# Mutating an antibody Fv against a minor tail protein

The target is a minor tail protein, or possibly one domain of it. Its binding site spans strands, loops and helices, and mixes acidic side chains with nonpolar patches and accessible backbone.

Target sequence: MKFSGDYLYRARVVAYPEGSHHDVDYGGEIHTEPVPGWRPPGWRPEGNYIDIMNTDEFVWPVTNQVYASRTTAKKRADLLESFGATAVVERSSRIEWPEEAAS

Starting Fv: VH: QVQLQESGGGLVNLGGSMTLSCVASGFTFSTSAMSWVRQTPEKTLELVAAINHNGKFTYYPDTLKGRVTISRDNAKKTLYLQMSSLNFEDTALYYCARALSWHAPMDYWGQGTTVTVSS VL: DIELTQSPPSLPVSLGDQVSISCRSSQSLDHENGQIQFHWYLQKPGQSPKLVIYKVSYRASGVPDRFSGSGSGTDFTLKISRVAAEDLGLYFCSQNMGKSFTFGSGTKLEIK

Here is the predicted structure of the unmutated complex.
């Protein structure tokens, strides 16, 4: 018995803006991380951002969340694109509940 | 090769002050956030202070505000911790730790320097 | 400050066991922008802590795929599918919400 949709959705970043990230060394392995102090053109901290984040630096939205709704994943992708990223919405394979749902 | 070398620990008197130093090498210090984390004799970890790459933003836990100062000298690739009004609960192993950005995890920790507060 | 409470405080195991370590925060770690800065560290005996999992579910460099992290809101879990000898030690969860930066109470993973 299913009470939600058959799929999960996520926003995935295909590309970040040029200059927004740099390579850093994690003890012999290179990782790509945001450049400290970089911000989207025209972006500034507004409202209570500084109070909440304890920084005036731009922080990229997290991309490791999954959603039950494609519309919600799309809003996350649009948010990422509003900051200059290229993002897509991905859909999971079909969700299968354990044997208890069989019949 | 990332290296963090803490120094300045030792025996200090109750009510006294201390300054710890951490010299960094093997990475771009001026773009990293840095922290001091202490480990008590009971093995709990406590964040003592954190500082962003240019020193504009700092963090101190409420229980330590007013007697702790974190600072950095990017030209010398050195992180500092100054504490005053030391009490017995400040006895710990003090680690210097690097984060690649302000909110990022501490991906490299030094070996620590031990501070012992005595009367 | 946001308190992180780990359970269990001690977890005796046999090598090859599957184990789970819980971390519960006193406040939701969800952000309006979706940033969850929640991490797991392992401190092996005589060593400094090392990053294992960052941002809830990403494995740090060199961490085997038998480690996995999950969670949201106030409840977070670290799983190890087949415990190896090199996995033994003291595990800490951690969060950095900008205004709060704290560690969990610790979980010792040790041989029965």
């Amino acid at each position: 018995m299913k009470f939600s949709g058959d799929y999960l959705y996520r926003a995935r970043v295909v590309a970040y803006p040029e200059g927004s990230h740099h390579d850093v060394d994690y003890g012999g392995e290179i990782h790509t991380e945001p450049v400290p102090g970089w911000r989207p053109p025209g972006w500034r901290p507004e409202g209570n951002y500084i109070d909440i984040m304890n920084t005036d630096e731009f922080v990229w939205p997290v991309t490791n969340q999954v959603y039950a709704s494609r519309t919600t994943a799309k809003k996350r992708a649009d948010l990422l694109e509003s900051f200059g990223a290229t993002a897509v919405v991905e859909r999971s394979s079909r969700i299968e509940w354990p044997e208890e749902a069989a019949s | 090769q990332v290296q963090l070398q803490e120094s300045g620990g030792g025996l200090v008197n109750l009510g006294g002050s201390m300054t710890l130093s951490c010299v960094a090498s093997g990475f771009t210090f001026s773009t990293s956030a840095m922290s001091w984390v202490r480990q008590t004799p009971e093995k709990t970890l406590e964040l003592v202070a954190a500082i962003n790459h240019n020193g504009k933003f700092t963090y101190y836990p409420d229980t330590l505000k007013g007697r702790v100062t974190i600072s950095r000298d990017n030209a010398k690739k050195t992180l500092y911790l100054q504490m005053s009004s030391l009490n017995f609960e400040d006895t710990a192993l003090y680690y210097c730790a690097r984060a690649l950005s302000w909110h990022a995890p501490m991906d490299y920790w030094g070996q620590g320097t031990t501070v012992t507060v005595s009367s | 400050d946001i308190e992180l409470t780990q359970s269990p405080p001690s977890l005796p195991v046999s090598l090859g066991d599957q184990v789970s370590i819980s971390c519960r925060s006193s406040q939701s770690l969800d952000h309006e922008n979706g940033q969850i800065q929640f991490h797991w560290y392992l401190q092996k005996p005589g060593q400094s802590p090392k990053l294992v999992i960052y941002k809830v579910s990403y494995r740090a460099s060199g961490v085997p795929d038998r480690f996995s992290g999950s969670g949201s809101g106030t409840d977070f879990t670290l799983k190890i599918s087949r415990v190896a000898a090199e996995d033994l030690g003291l595990y800490f969860c951690s969060q950095n919400m900008g205004k709060s930066f704290t560690f969990g109470s610790g979980t010792k993973l040790e041989i029965k």

HC and LC mark the binder's heavy- and light-chain residues, numbered sequentially along each chain; residues without a prefix belong to the target. All structures and outcomes here are model predictions, untested by experiment.

Each variant is built on the incumbent, the best design so far, and compared with it. Mutations carry forward only where stated.

## HC H53F + HC L100I + LC S61L

This variant is level with the starting design by the score. HC F53 keeps the contact with P36 and adds G37 and E57. HC I100 retains V24 and E33 but loses Y26, while LC L61 rests against E29 without serine's hydrogen bond. Gains and losses may cancel.

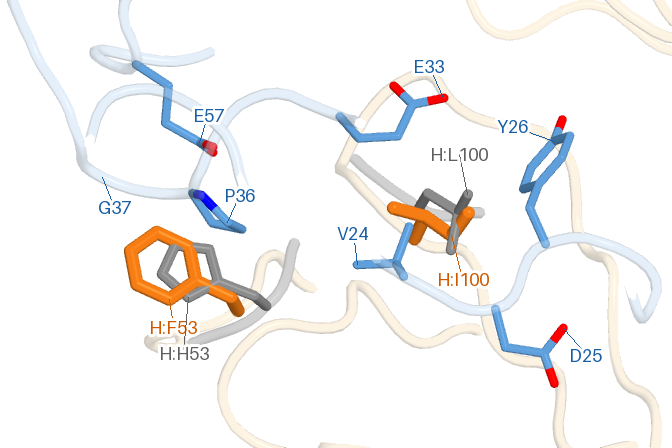
HC L100I and HC H53F near target V24, Y26, E33, P36 and E57, with old side chains gray, new ones orange and target residues blue. Each close-up shows one of several predicted models, with close polar atoms joined by dashes; a bond that most other predictions lack is treated as absent in the text.

## LC F38L

Predicted binding is essentially unchanged. Neither phenylalanine nor leucine at this CDR-L1 position makes a lasting target contact, which may explain the tolerance.

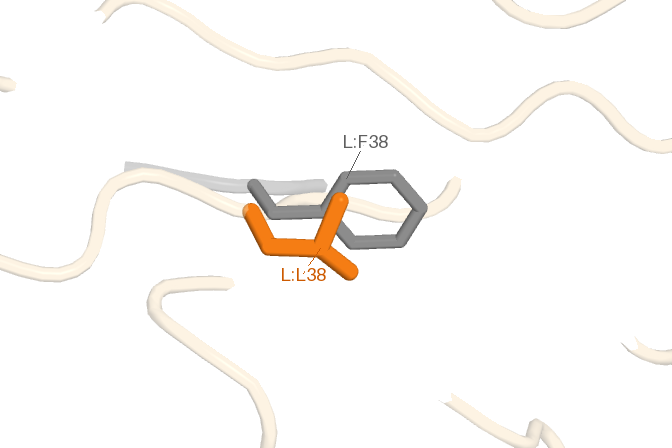
LC F38L, with no target residue close enough to draw.

## LC Y58W

The variant ties with the incumbent. Tryptophan lies against N64 as the CDR-L2 tyrosine does, and the larger ring finds no additional partner.

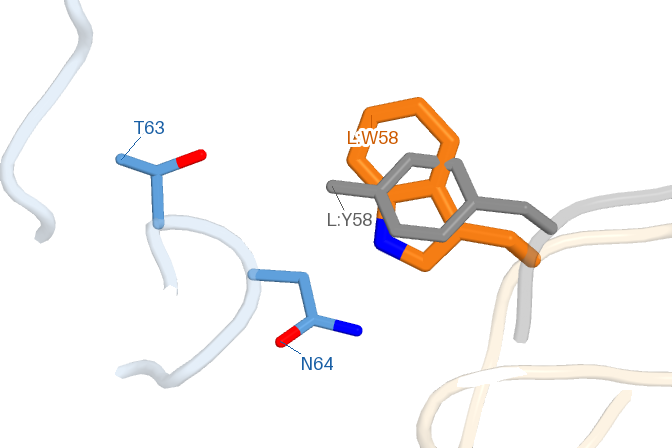
LC Y58W beside target T63 and N64.

## HC D107E

The longer acid is expected to bind about equally well. The original CDR-H3 aspartate sits against Y26, but glutamate cannot be placed reliably, so its contacts are unknown.

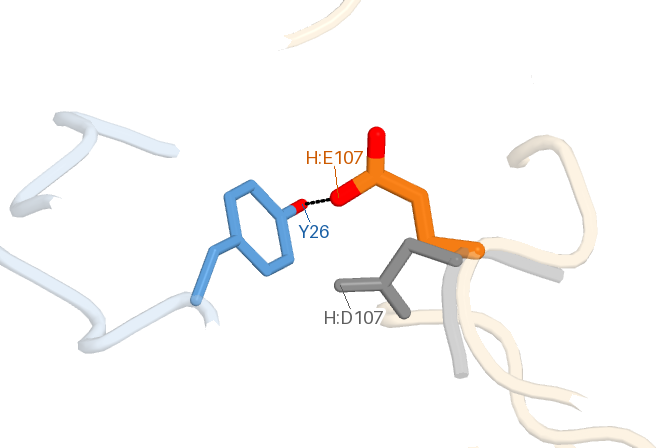
HC D107E beside target Y26.

## HC L100K

This variant is expected to be a weaker binder. The CDR-H3 leucine nestles against V24, Y26 and E33. Lysine may fit this partly nonpolar patch less well despite the nearby acid, although its geometry is too uncertain to confirm that.

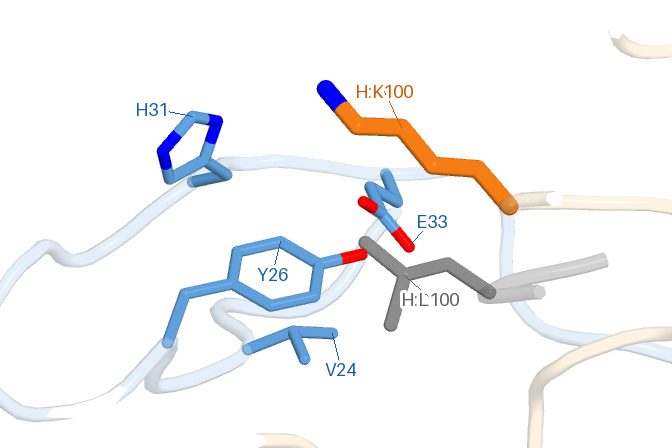
HC L100K near target V24, Y26, H31 and E33.

## HC L100R + LC G34D + LC Y58F

The combination is comparable to the incumbent by the score. It replaces the same leucine, the tyrosine on N64, and a CDR-L1 glycine that grazes V62, Q65 and R76. None of the new residues has a dependable position. The tie cautions against assuming that positive charge at HC 100 always carries a penalty.

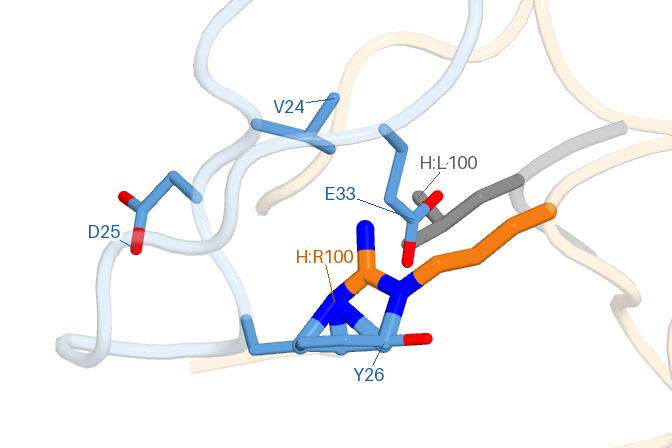
HC L100R near target V24, D25, Y26 and E33.

## HC L100R + LC Q35R + LC S57A

This set is inferior by the score. Besides the leucine, it replaces LC Q35, which leans on V62, and LC S57, which hydrogen-bonds to N64. Alanine lacks serine's hydroxyl, but the new contacts are unresolved. Since HC L100R also occurs in a neutral variant, it cannot be singled out.

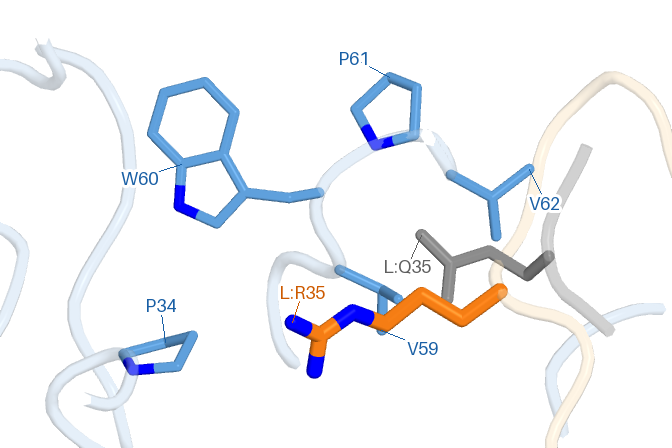
LC Q35R near target V59, W60, P61 and V62.

## HC N52R + HC F57Y + LC G34V

Weaker binding is predicted. In the incumbent's CDR-H2, HC N52 hydrogen-bonds to E57 and HC F57 covers N54, T55 and D56, while LC G34 makes only light contact. All three replacements are larger, so crowding is possible, but no trustworthy structure identifies the cause.

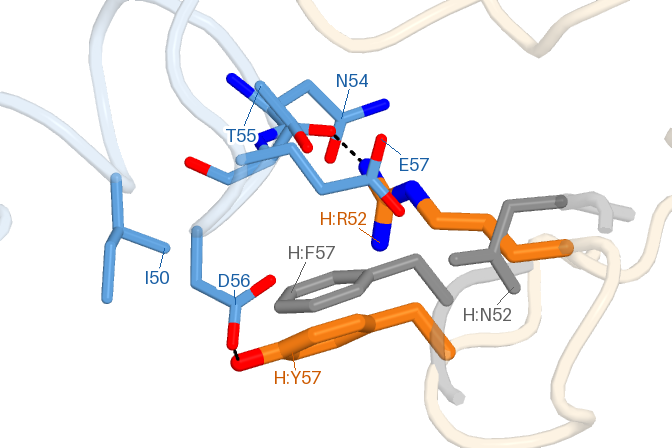
HC F57Y and HC N52R near target I50 and N54 through E57.

## HC T31I

The score registers no clear change. The CDR-H1 threonine contacts P36. Isoleucine is also beta-branched and could plausibly sit against a proline, though its placement is uncertain.

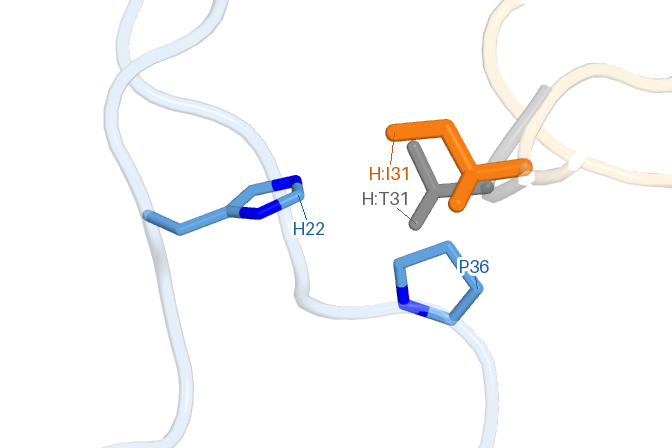
HC T31I near target H22 and P36.

## HC F57M

Methionine is inferior to phenylalanine by the score. The original ring lies across the loop from N54 to D56, and a flexible chain may be a poor substitute for that flat surface. This remains an inference because methionine's contacts are undetermined.

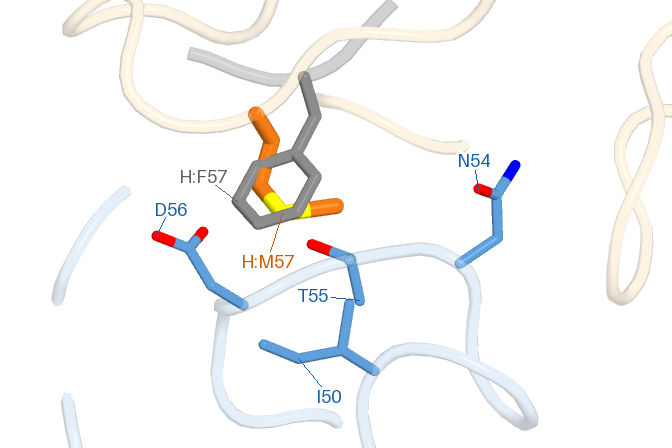
HC F57M near target I50, N54, T55 and D56.

## HC T58H

Expected affinity stays about the same. This CDR-H2 position bonds to N54 through its backbone, an interaction that histidine preserves. Elsewhere, LC K99 loses its hydrogen bond to the D51 backbone without evident net cost.

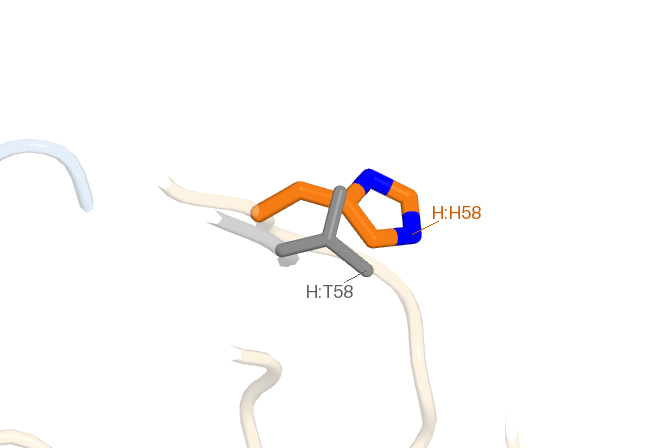
HC T58H, with no target residue near enough to be shown.

## HC H53R

This variant is superior by the score and becomes the incumbent. The CDR-H2 arginine keeps histidine's contact with P36 and adds a salt bridge to E57. Meanwhile, HC N52 gives up its hydrogen bond to E57, and LC Q35 leaves V62.

The charge pair probably drives the gain, since arginine offers both an aliphatic stem for packing and a positive tip for the acid. Consistent with this, uncharged phenylalanine also reaches E57 without improving the design, albeit alongside other mutations.

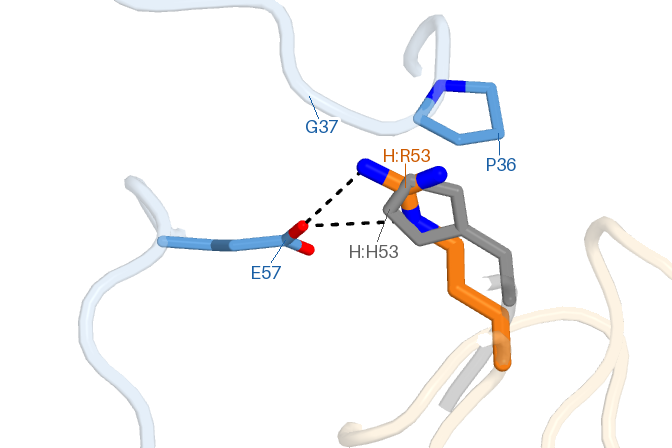
HC H53R near target P36, G37 and E57.

## LC Y58L

The variant matches the new incumbent by the score. In that incumbent, tyrosine hydrogen-bonds to T63 and rests on N64, whereas leucine only brushes N64. These interactions appear dispensable.

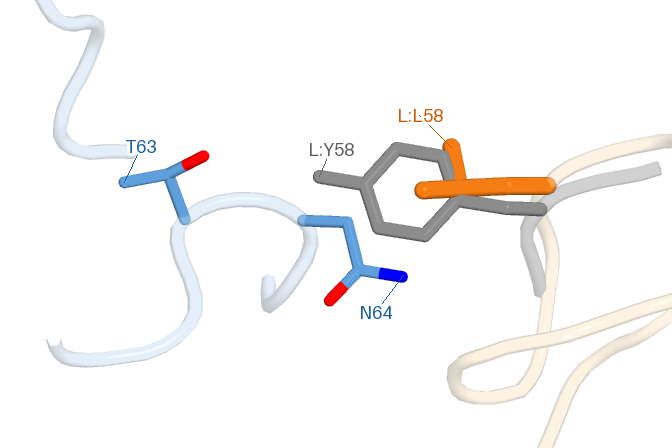
LC Y58L beside target T63 and N64.

## LC S61Y

No appreciable change in binding is expected. Serine's hydrogen bond to E29 gives way to tyrosine packing against Y26, G27 and E29, plus a bond to the G27 backbone. The broader contact may merely compensate for the lost bond.

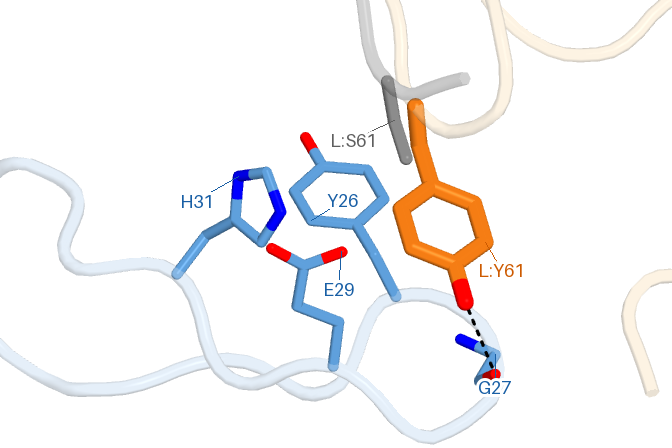
LC S61Y near target Y26, G27, E29 and H31.

## LC K99A

The truncation is neutral by the score. The CDR-L3 lysine lies against D51, while alanine only skims D51, I52 and N54. A new hydrogen bond from HC Y108 to the G27 backbone might offset the loss, or the lysine may contribute little.

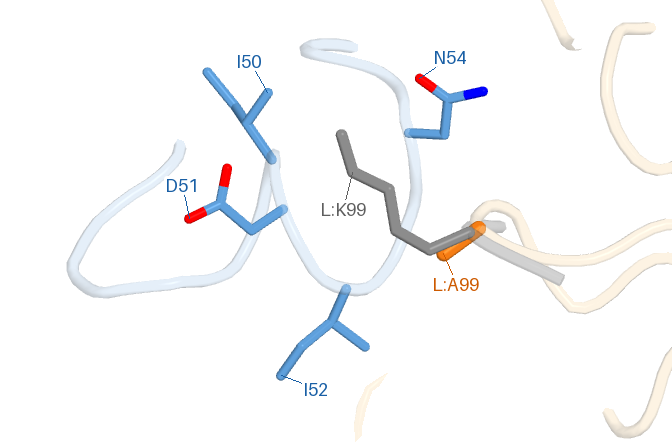
LC K99A near target I50, D51, I52 and N54.

## LC S57T

This variant is on a par with the incumbent. Threonine retains a hydroxyl and the hydrogen bond to N64. HC L100 loses contact with Y26, with no apparent overall penalty.

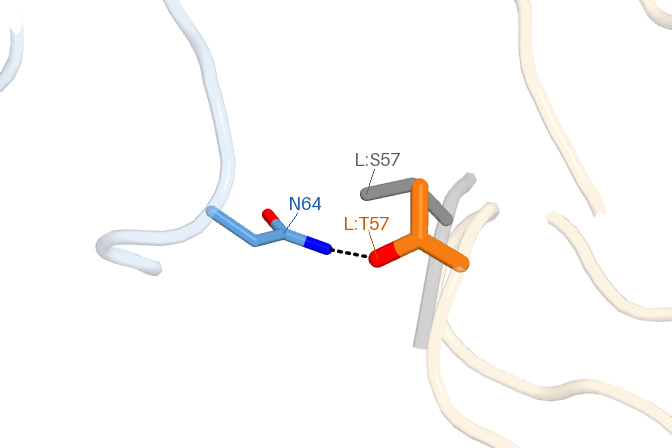
LC S57T beside target N64.

## LC G34L + LC Q35E + LC G98L

This variant is expected to be a stronger binder, and all three mutations join HC H53R in the incumbent. In CDR-L3, LC L98 preserves glycine's backbone hydrogen bond to N54 and adds packing against M53 and N54.

The CDR-L1 contacts loosen. LC G34 shares a backbone hydrogen bond with V62 in the preceding incumbent, whereas leucine just grazes M53, V59 and V62. LC Q35 contacts M53 and V59 and bonds to the W60 backbone, whereas glutamate lightly touches V62 and N64. HC H103 also stops packing against M53.

Covering the nonpolar M53 with leucine is a plausible source of the gain, but no variant separates the three mutations.

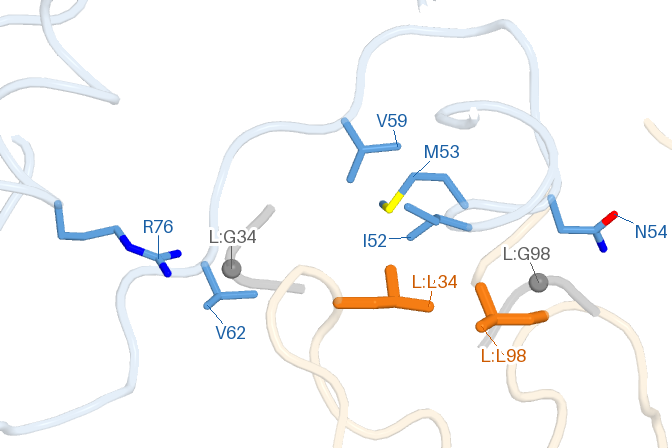
LC G98L and LC G34L near target I52, M53, N54, V59 and V62.

## LC A60F

The variant is superior by the score, and the mutation is retained. Alanine at this CDR-L2 position has no persistent target contact, while phenylalanine reaches Y26 and G27. The ring likely helps by covering an aromatic side chain and the open surface beside a glycine.

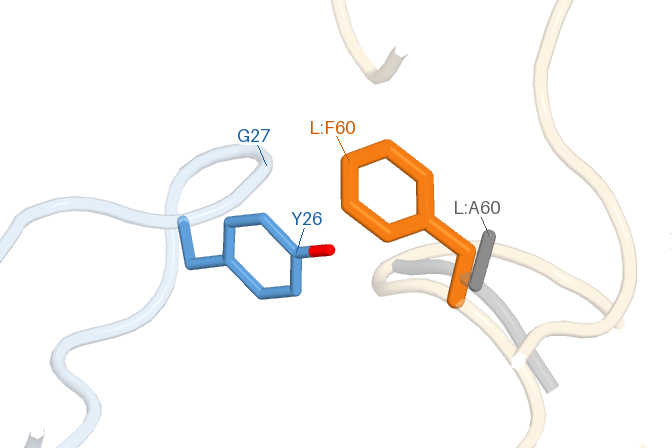
LC A60F beside target Y26 and G27.

## HC H53R + LC G34L + LC Q35E + LC A60F + LC G98L

The best design combines these five mutations and is far superior to the start by the score. Its interface is predicted with confidence.

Final Fv: VH: QVQLQESGGGLVNLGGSMTLSCVASGFTFSTSAMSWVRQTPEKTLELVAAINRNGKFTYYPDTLKGRVTISRDNAKKTLYLQMSSLNFEDTALYYCARALSWHAPMDYWGQGTTVTVSS VL: DIELTQSPPSLPVSLGDQVSISCRSSQSLDHENLEIQFHWYLQKPGQSPKLVIYKVSYRFSGVPDRFSGSGSGTDFTLKISRVAAEDLGLYFCSQNMLKSFTFGSGTKLEIK

In this complex, LC L34 settles against M53, LC E35 contacts V62 and hydrogen-bonds to N64, and LC K99 forms a salt bridge with D51.

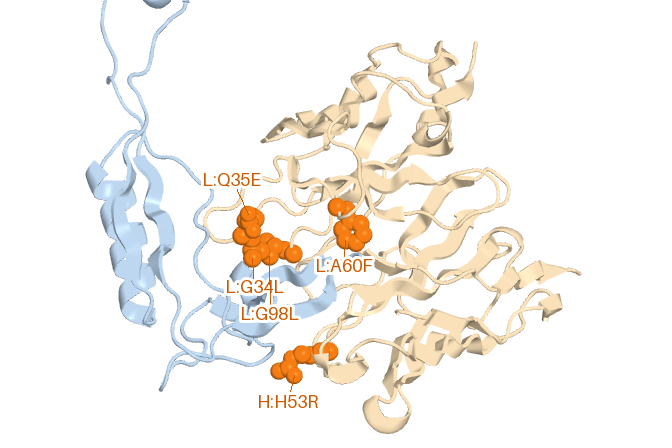
The final complex, with the target pale blue, the binder pale orange and side chains that differ from the start as orange spheres.

## What the target wants from a binder

The predictions favor positive side chains facing the acidic loop, with HC R53 at E57 and the unvaried HC K56 at D56. They also favor phenylalanine at HC 57, across I50 and N54 through D56, and at LC 60, which joins HC L100 on Y26.

Around M53, they favor leucines at LC 34 and LC 98 together with LC E35, a combination supported only as a set. HC W102 and HC H103 hydrogen-bond to the backbone of N54 and M53, respectively, in both the starting and final models, although neither is mutated.

The predictions argue against methionine at HC 57 and lysine at HC 100, and against the combinations containing HC N52R or LC Q35R. Varying LC 58 or enlarging LC 61 brings no clear benefit, so added contact alone does not ensure stronger predicted binding.